Nanobody variants against ribosomal protein uS15

The target is small ribosomal subunit protein uS15 from Roseiflexus castenholzii.

Target sequence: MALEKDEKTAIITDYQIHSSDTGSPQVQVALLTERINGLIEHLKVHPHDHHSRRGLLKLVGRRRRLLAYLASKDKDAYRKLIDSLGLRR

Starting nanobody, numbered sequentially along the chain: QVQLVESGGGLVQPGGSLRLSCAASGFVFSISWMNWVRQPPGKGLEWVSAIAAVSGATYYADSVEGRFTIIRDNDKKMVYLQMTSLKTEDTAVYYCARVVIDIDDPTKWTLDPEGQGTQVTVSS

Predicted structure:
């Protein structure tokens, strides 16, 4: 499920490093997490939707790689982000 | 420090209504998905409802859909549960919670209630 423009702007505003920042790891992870959580809820109702399940797994992999990158670059930013989003290893 | 404080519970007759409130602090509320869970007498936690952080999309367990409405107010850092057409089966301690999800396996999650909950009792 894709995010609407206003929804993306709200996430960007909360996590932006500067006003034009739409591509930072923090913003990308926050956007991915919103989409992932929506797919998790969708799959509770539609457990046999294999297309959405495949999409979910792709998004989780992408988020994991971005989180690994952030952890290597700035461990404090990584810890704050996962705590704020309710993620853990 | 994460704090979630539930209120608004009480004793109500079947068919009645209540509105539960949850005050949140200690985390970035505006990006956190929020949930209501409940613990009926002598039973484990049961998921009730969720609300998306950004889209505001709402989700409900089958047992409460059509009767309960989850609402969030990001400015006040509040989550509400408007309950109507209450049944005796709705009797429980209600908690608001963030979901904590494993980064690698989205099917592994726990509900993280931090507060003491609020008792809802539905009896005639």
């Amino acid at each position: 499920m894709a995010l609407e423009k206003d929804e993306k702007t709200a996430i960007i505003t909360d996590y932006q490093i500067h006003s034009s920042d739409t591509g930072s790891p923090q913003v990308q992870v926050a956007l991915l997490t919103e989409r992932i959580n929506g797919l998790i809820e969708h799959l509770k109702v539609h457990p046999h939707d294999h297309h959405s399940r495949r999409g979910l797994l792709k998004l989780v992999g992408r988020r994991r790689r971005l989180l690994a990158y952030l952890a290597s670059k700035d461990k404090d930013a990584y810890r704050k982000l996962i705590d704020s989003l309710g993620l853990r290893r | 420090q994460v704090q979630l404080v539930e209120s608004g519970g009480g004793l109500v007759q079947p068919g009645g209504s209540l509105r539960l409130s949850c005050a949140a602090s200690g985390f970035v509320f505006s990006i956190s998905w929020m949930n209501w869970v409940r613990q009926p007498p002598g039973k484990g936690l049961e998921w009730v409802s969720a609300i998306a952080a950004v889209s505001g999309a709402t989700y409900y367990a089958d047992s409460v859909e059509g009767r309960f409405t989850i609402i969030r107010d990001n400015d006040k850092k509040m989550v509400y549960l408007q309950m109507t057409s209450l049944k005796t089966e709705d009797t429980a301690v209600y908690y608001c919670a963030r979901v904590v999800i494993d980064i690698d396996d989205p099917t592994k999650w726990t509900l993280d209630p931090e507060g003491q909950g609020t008792q809802v009792t539905v009896s005639s």

All structures here are computed, and every effect on binding is a prediction drawn from them, not a measurement.

(1) I31M replaces a binder isoleucine that rests against target Y15, S84 and L85. The predicted effect is positive, and this design becomes the parent. M31 lies against target I11, D14 and Y15, while binder S32 loses its hydrogen bond to the target's S84 backbone. The longer, flexible side chain may fit the helix around D14 more easily.

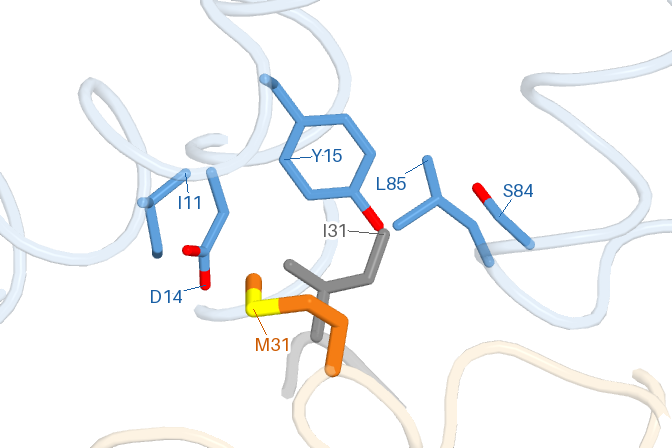
I31M is shown with the old side chain in gray, the new one in orange, and target I11, D14, Y15, S84 and L85 in blue. Here and below, any dashes link polar atoms that lie close in one sampled model; the text follows the consensus of the predictions, so the two can differ.

(2) M31I reverses that mutation, and V54Y replaces a valine touching target E7, I11 and E34. The pair comes out ahead in the prediction and is kept. I31 now touches only target D14, while Y54 covers E7, A10, I11, D14 and E34 and hydrogen-bonds to D14. Only V54Y separates this design from the start, so tyrosine accounts for that advantage, probably through its broad ring and hydroxyl.

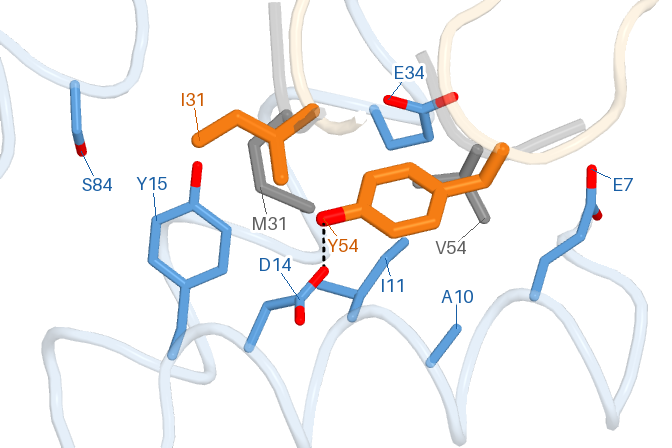
V54Y and M31I are shown with target E7, A10, I11, D14, Y15, E34 and S84.

(3) V100A and I101W alter the segment running along the target's C-terminal loop. Binder V100 lies against target G86, L87 and R88, while I101 touches I40 and forms backbone hydrogen bonds with G86 and R88. The predicted effect is slightly negative, so the parent stays. W101 keeps those contacts and adds target N37, but A100 only grazes the loop. Lost packing may outweigh anything the tryptophan adds, although the two effects are not separated.

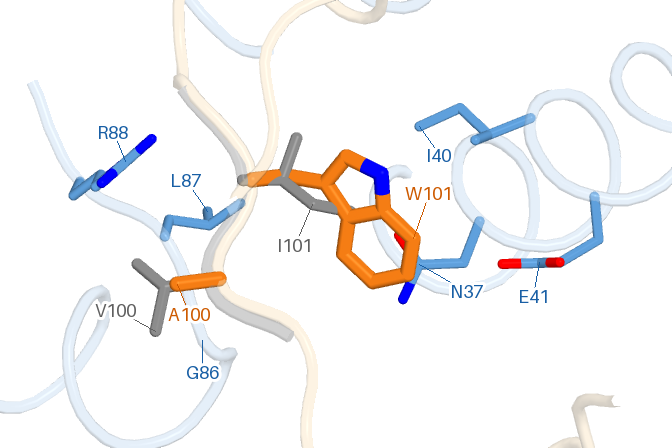
I101W and V100A are shown with target N37, I40, E41 and G86 to R88.

(4) I101Q replaces the same isoleucine beside target I40, and D102R replaces an aspartate at the fringe of target R63, R88 and R89. The prediction is essentially unchanged, and neither is kept. Q101 retains the backbone pairing and hydrogen-bonds to target N37 and R63, while R102 bonds to the R89 backbone. Binder S55 loses its bonds to target E7, which may offset these gains.

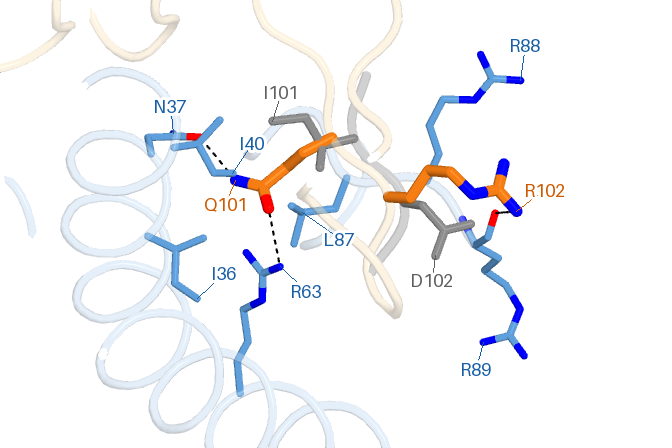
I101Q and D102R are shown with target N37, I40, R63 and L87 to R89.

(5) V100S puts a small polar residue where valine meets target G86, L87 and R88. This design comes out behind in the prediction and is dropped. S100 contacts only R88, hydrogen-bonding to it, and binder D112 gains a salt bridge to the same arginine. Polar contacts apparently cannot replace valine's nonpolar coverage of the loop, a reading consistent with design 3.

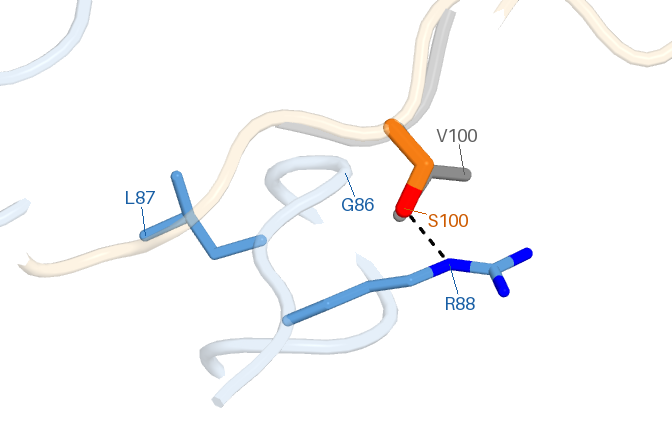
V100S is shown with target G86, L87 and R88.

(6) Y54K exchanges the tyrosine spanning target E7, A10, I11, D14 and E34 for a flexible, positively charged side chain. The predicted effect is positive, and K54 is carried forward. The binder shifts on the target, leaving the lysine only brushing target M1 and E41. Binder F27 now meets target S84, and V28 pairs with the S84 backbone and touches L85, while W33 leaves E34 and N37. The benefit seems to come from the new pose, since the lysine itself touches so little.

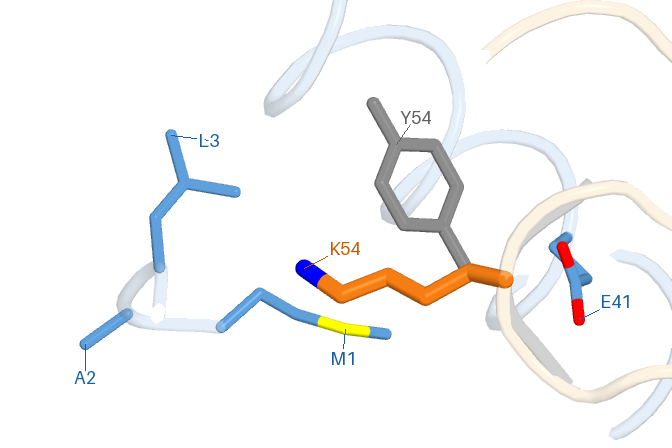
Y54K is shown with target M1, A2, L3 and E41, with the old binder laid onto the new pose.

(7) I101Y replaces an isoleucine that, in this pose, makes only backbone hydrogen bonds with target G86 and R88. The design comes out slightly ahead in the prediction and becomes the parent. Y101 preserves the pairing and reaches target I40, and binder T110 gains a hydrogen bond to R88. The ring probably spans a gap that isoleucine no longer fills.

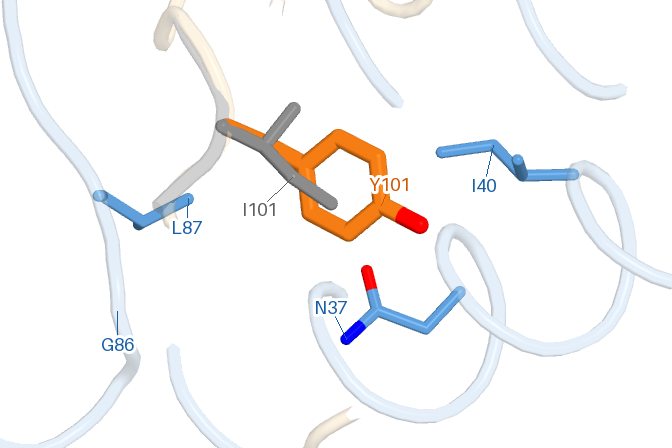
I101Y is shown with target N37, I40, G86 and L87.

(8) S32I changes a serine with no stable target contact, and K54Y changes a lysine whose backbone hydrogen-bonds to target E41 in the parent. Together their predicted effect is negative, and the parent stands. The pose shifts, with Y54 back on the target patch around I11 and D14 and I32 only skimming S84 and L85. Binder F27 and V28 lose their hold on target S84, a plausible source of the cost.

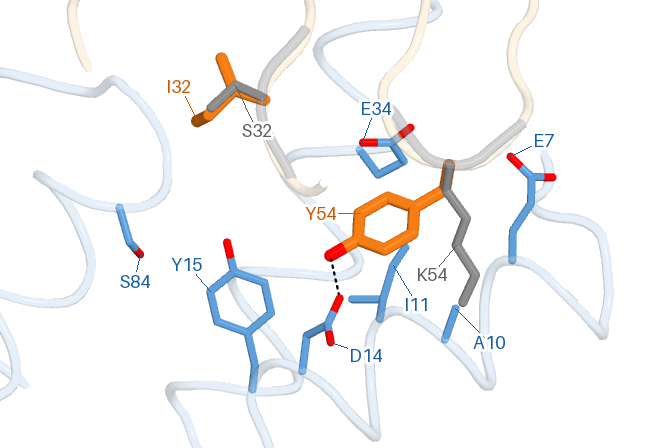
K54Y and S32I are shown with target E7, A10, I11, D14, Y15, E34 and S84, with the old binder laid onto the new pose.

(9) W33D and S55T replace two residues that hydrogen-bond to target E41, with the tryptophan also lying against E41 and K44. The design comes out about level with the parent and is not kept. D33 puts a negative charge near E41, and T55 scarcely reaches it. Binder K54 leaves E41 for target I11 and D14, which may compensate for the apparently unfavorable chemistry.

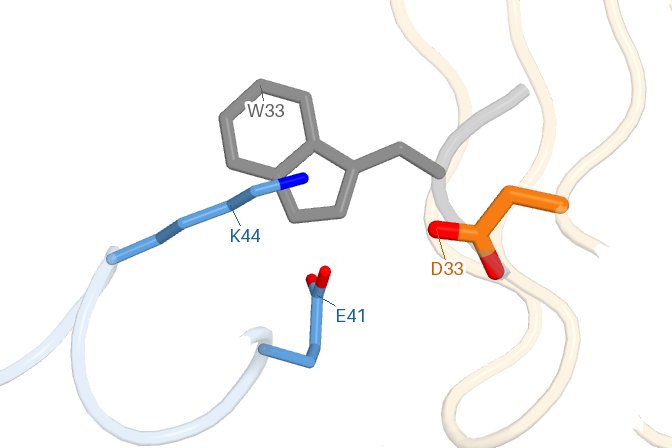
W33D is shown with target E41 and K44.

(10) G26Y replaces a glycine in marginal contact with target S84, and W33H shrinks the ring lying on target E41 and K44. The predicted effect is neutral, leaving the parent in place. Y26 makes little contact, H33 still touches E41, and binder V28 and S30 gain contacts with target D14. Along with design 9, this suggests that tryptophan is not essential at position 33.

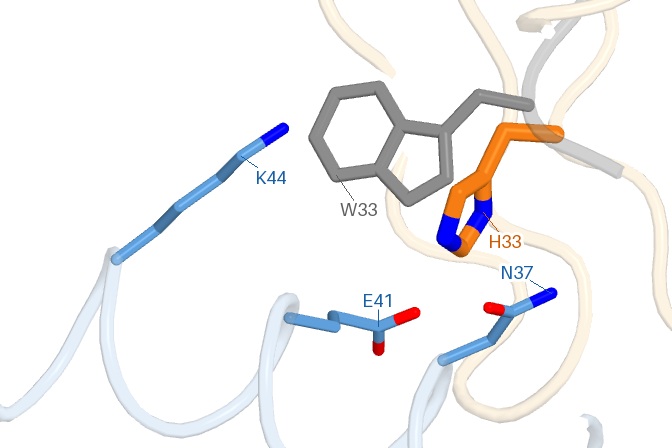
W33H is shown with target N37, E41 and K44.

(11) K54V and T110V replace the lysine whose backbone bonds to target E41 and the threonine that bonds to target R88. The pair comes out behind in the prediction and is discarded. V54 settles against target E7 and A10, and V110 touches R88 without a hydrogen bond. The pose shifts, again parting binder F27 and V28 from target S84, though either mutation could contribute to the loss.

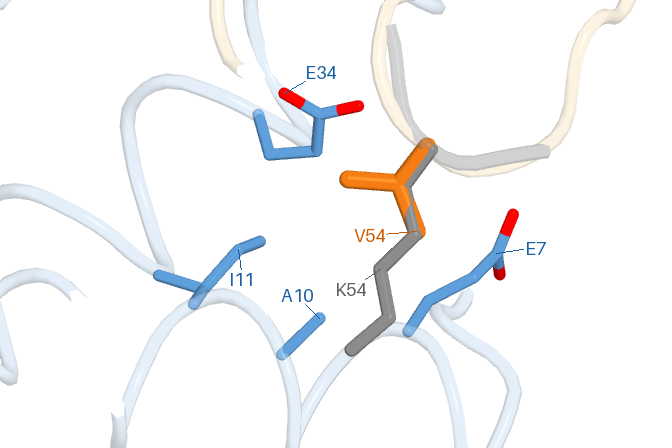
K54V is shown with target E7, A10, I11 and E34, with the old binder laid onto the new pose.

(12) K54Y alone replaces the lysine beside target E41. The predicted effect is negative, so K54 stays. Y54 regains its packing around target I11 and its hydrogen bond to D14, but the binder moves and the F27 and V28 contacts with target S84 disappear. This mutation is therefore enough to produce the kind of setback seen in design 8. Tyrosine, and probably valine, appears to draw the binder toward a local fit at the expense of a better overall pose.

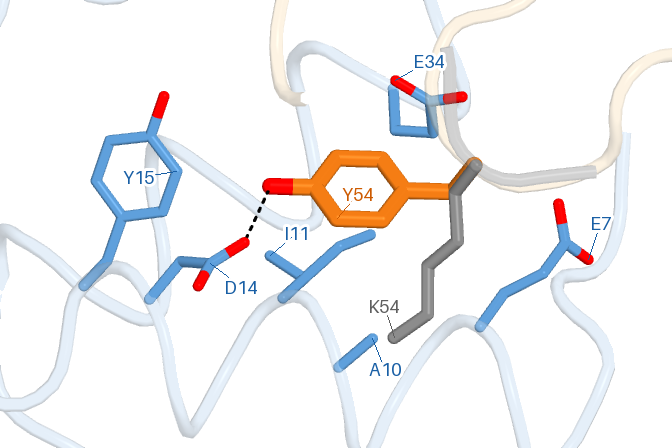
K54Y is shown with target E7, A10, I11, D14, Y15 and E34, with the old binder laid onto the new pose.

(13) D112V removes an aspartate that forms a salt bridge with target R88. The prediction hardly moves, and the parent is retained. V112 has no lasting target contact and binder T110 loses its bond to R88, while the backbones of F27 and V28 gain hydrogen bonds to target Y15. Either these changes balance or the salt bridge contributes little.

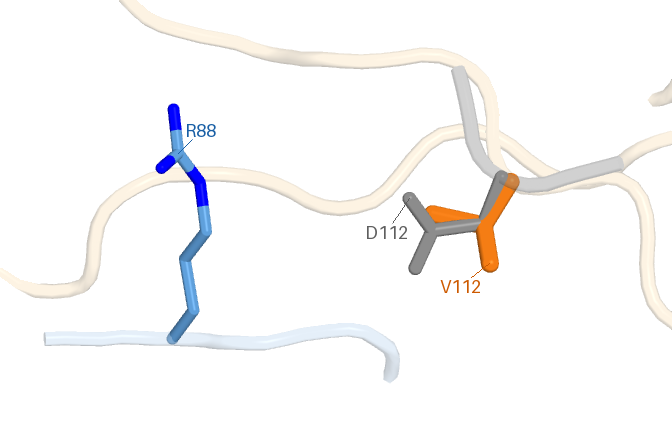
D112V is shown with target R88.

(14) S32I and A57I enlarge two residues that lack consistent contact with the target. The design comes out slightly ahead in the prediction, and both mutations are kept. I32 lightly brushes target S84, L85 and G86, I57 still has no stable partner, and binder V28 gains contact with target D14. These contacts do not clearly explain the gain, and neither mutation can be credited alone.

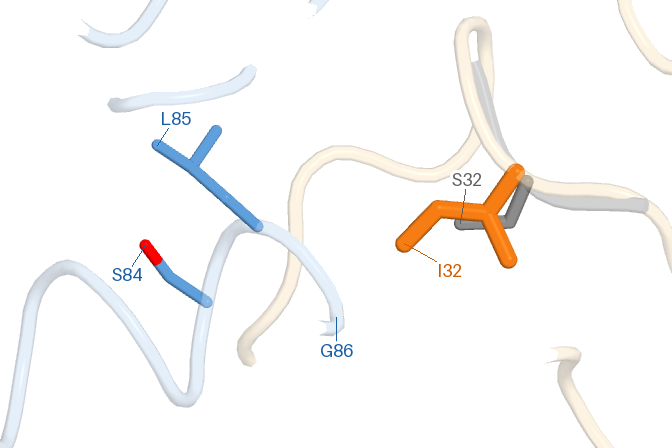
S32I is shown with target S84, L85 and G86.

(15) A53Y replaces an alanine whose backbone hydrogen-bonds to target E41. The predicted effect is negligible, and the mutation is not adopted. Y53 lies along target E34, N37, G38 and E41 with added hydrogen bonds. Binder K54 gains a salt bridge to target E34, while D112 loses its own to R88. The cost of burying polar groups may cancel the benefit of the extra contacts.

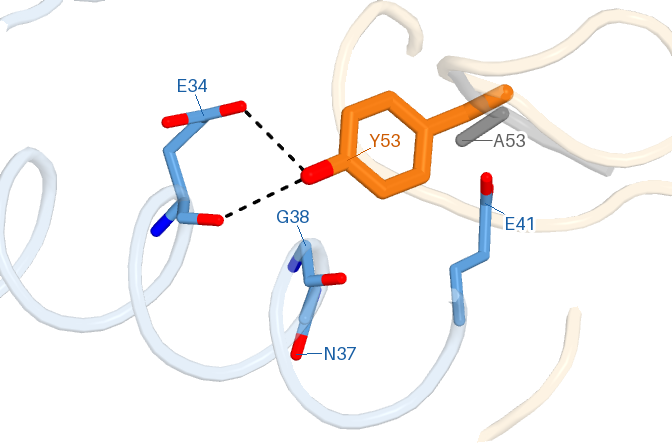
A53Y is shown with target E34, N37, G38 and E41.

Design 14 is the best overall. It differs from the start by S32I, V54K, A57I and I101Y, comes out far ahead of it in the prediction, and has a confidently modeled interface.

Final sequence: QVQLVESGGGLVQPGGSLRLSCAASGFVFSIIWMNWVRQPPGKGLEWVSAIAAKSGITYYADSVEGRFTIIRDNDKKMVYLQMTSLKTEDTAVYYCARVVYDIDDPTKWTLDPEGQGTQVTVSS

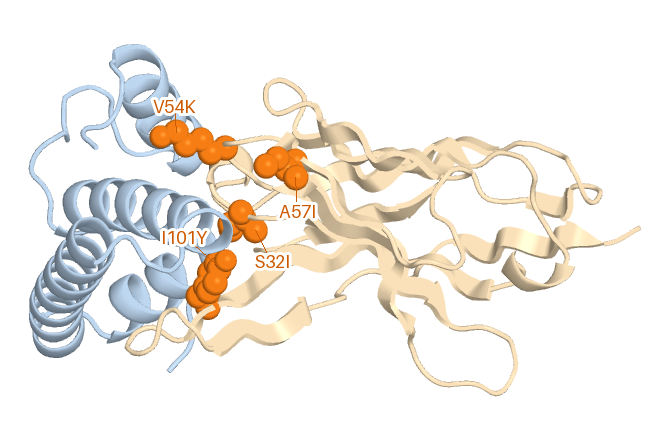
The final complex is shown with the target in pale blue, the binder in pale orange, and side chains that differ from the start as orange spheres.

The predictions favor a binder that follows the target's C-terminal loop, with the backbone at binder position 101 paired to G86 and R88 and that at 103 paired to R88. Valine at 100 covers this loop, and tyrosine at 101 adds a slight benefit, probably by reaching target I40. Binder I103 sits among target L67, I82 and L87, P106 meets I40 and L56, and D104 forms a salt bridge with R64, although these three positions are never varied.

At binder position 54, the predictions favor lysine, which accompanies the pose that sets F27 and V28 against target S84 and L85 and the backbone of residues 53 to 55 against target E41. Isoleucines at 32 and 57 help slightly as a pair, while positions 33, 53 and 112 tolerate the replacements tried. The choices to avoid are a small side chain at 100 and tyrosine or valine at 54. Additional hydrogen bonds or salt bridges do not reliably improve predicted binding, especially when they come at the expense of loop packing or the favored pose.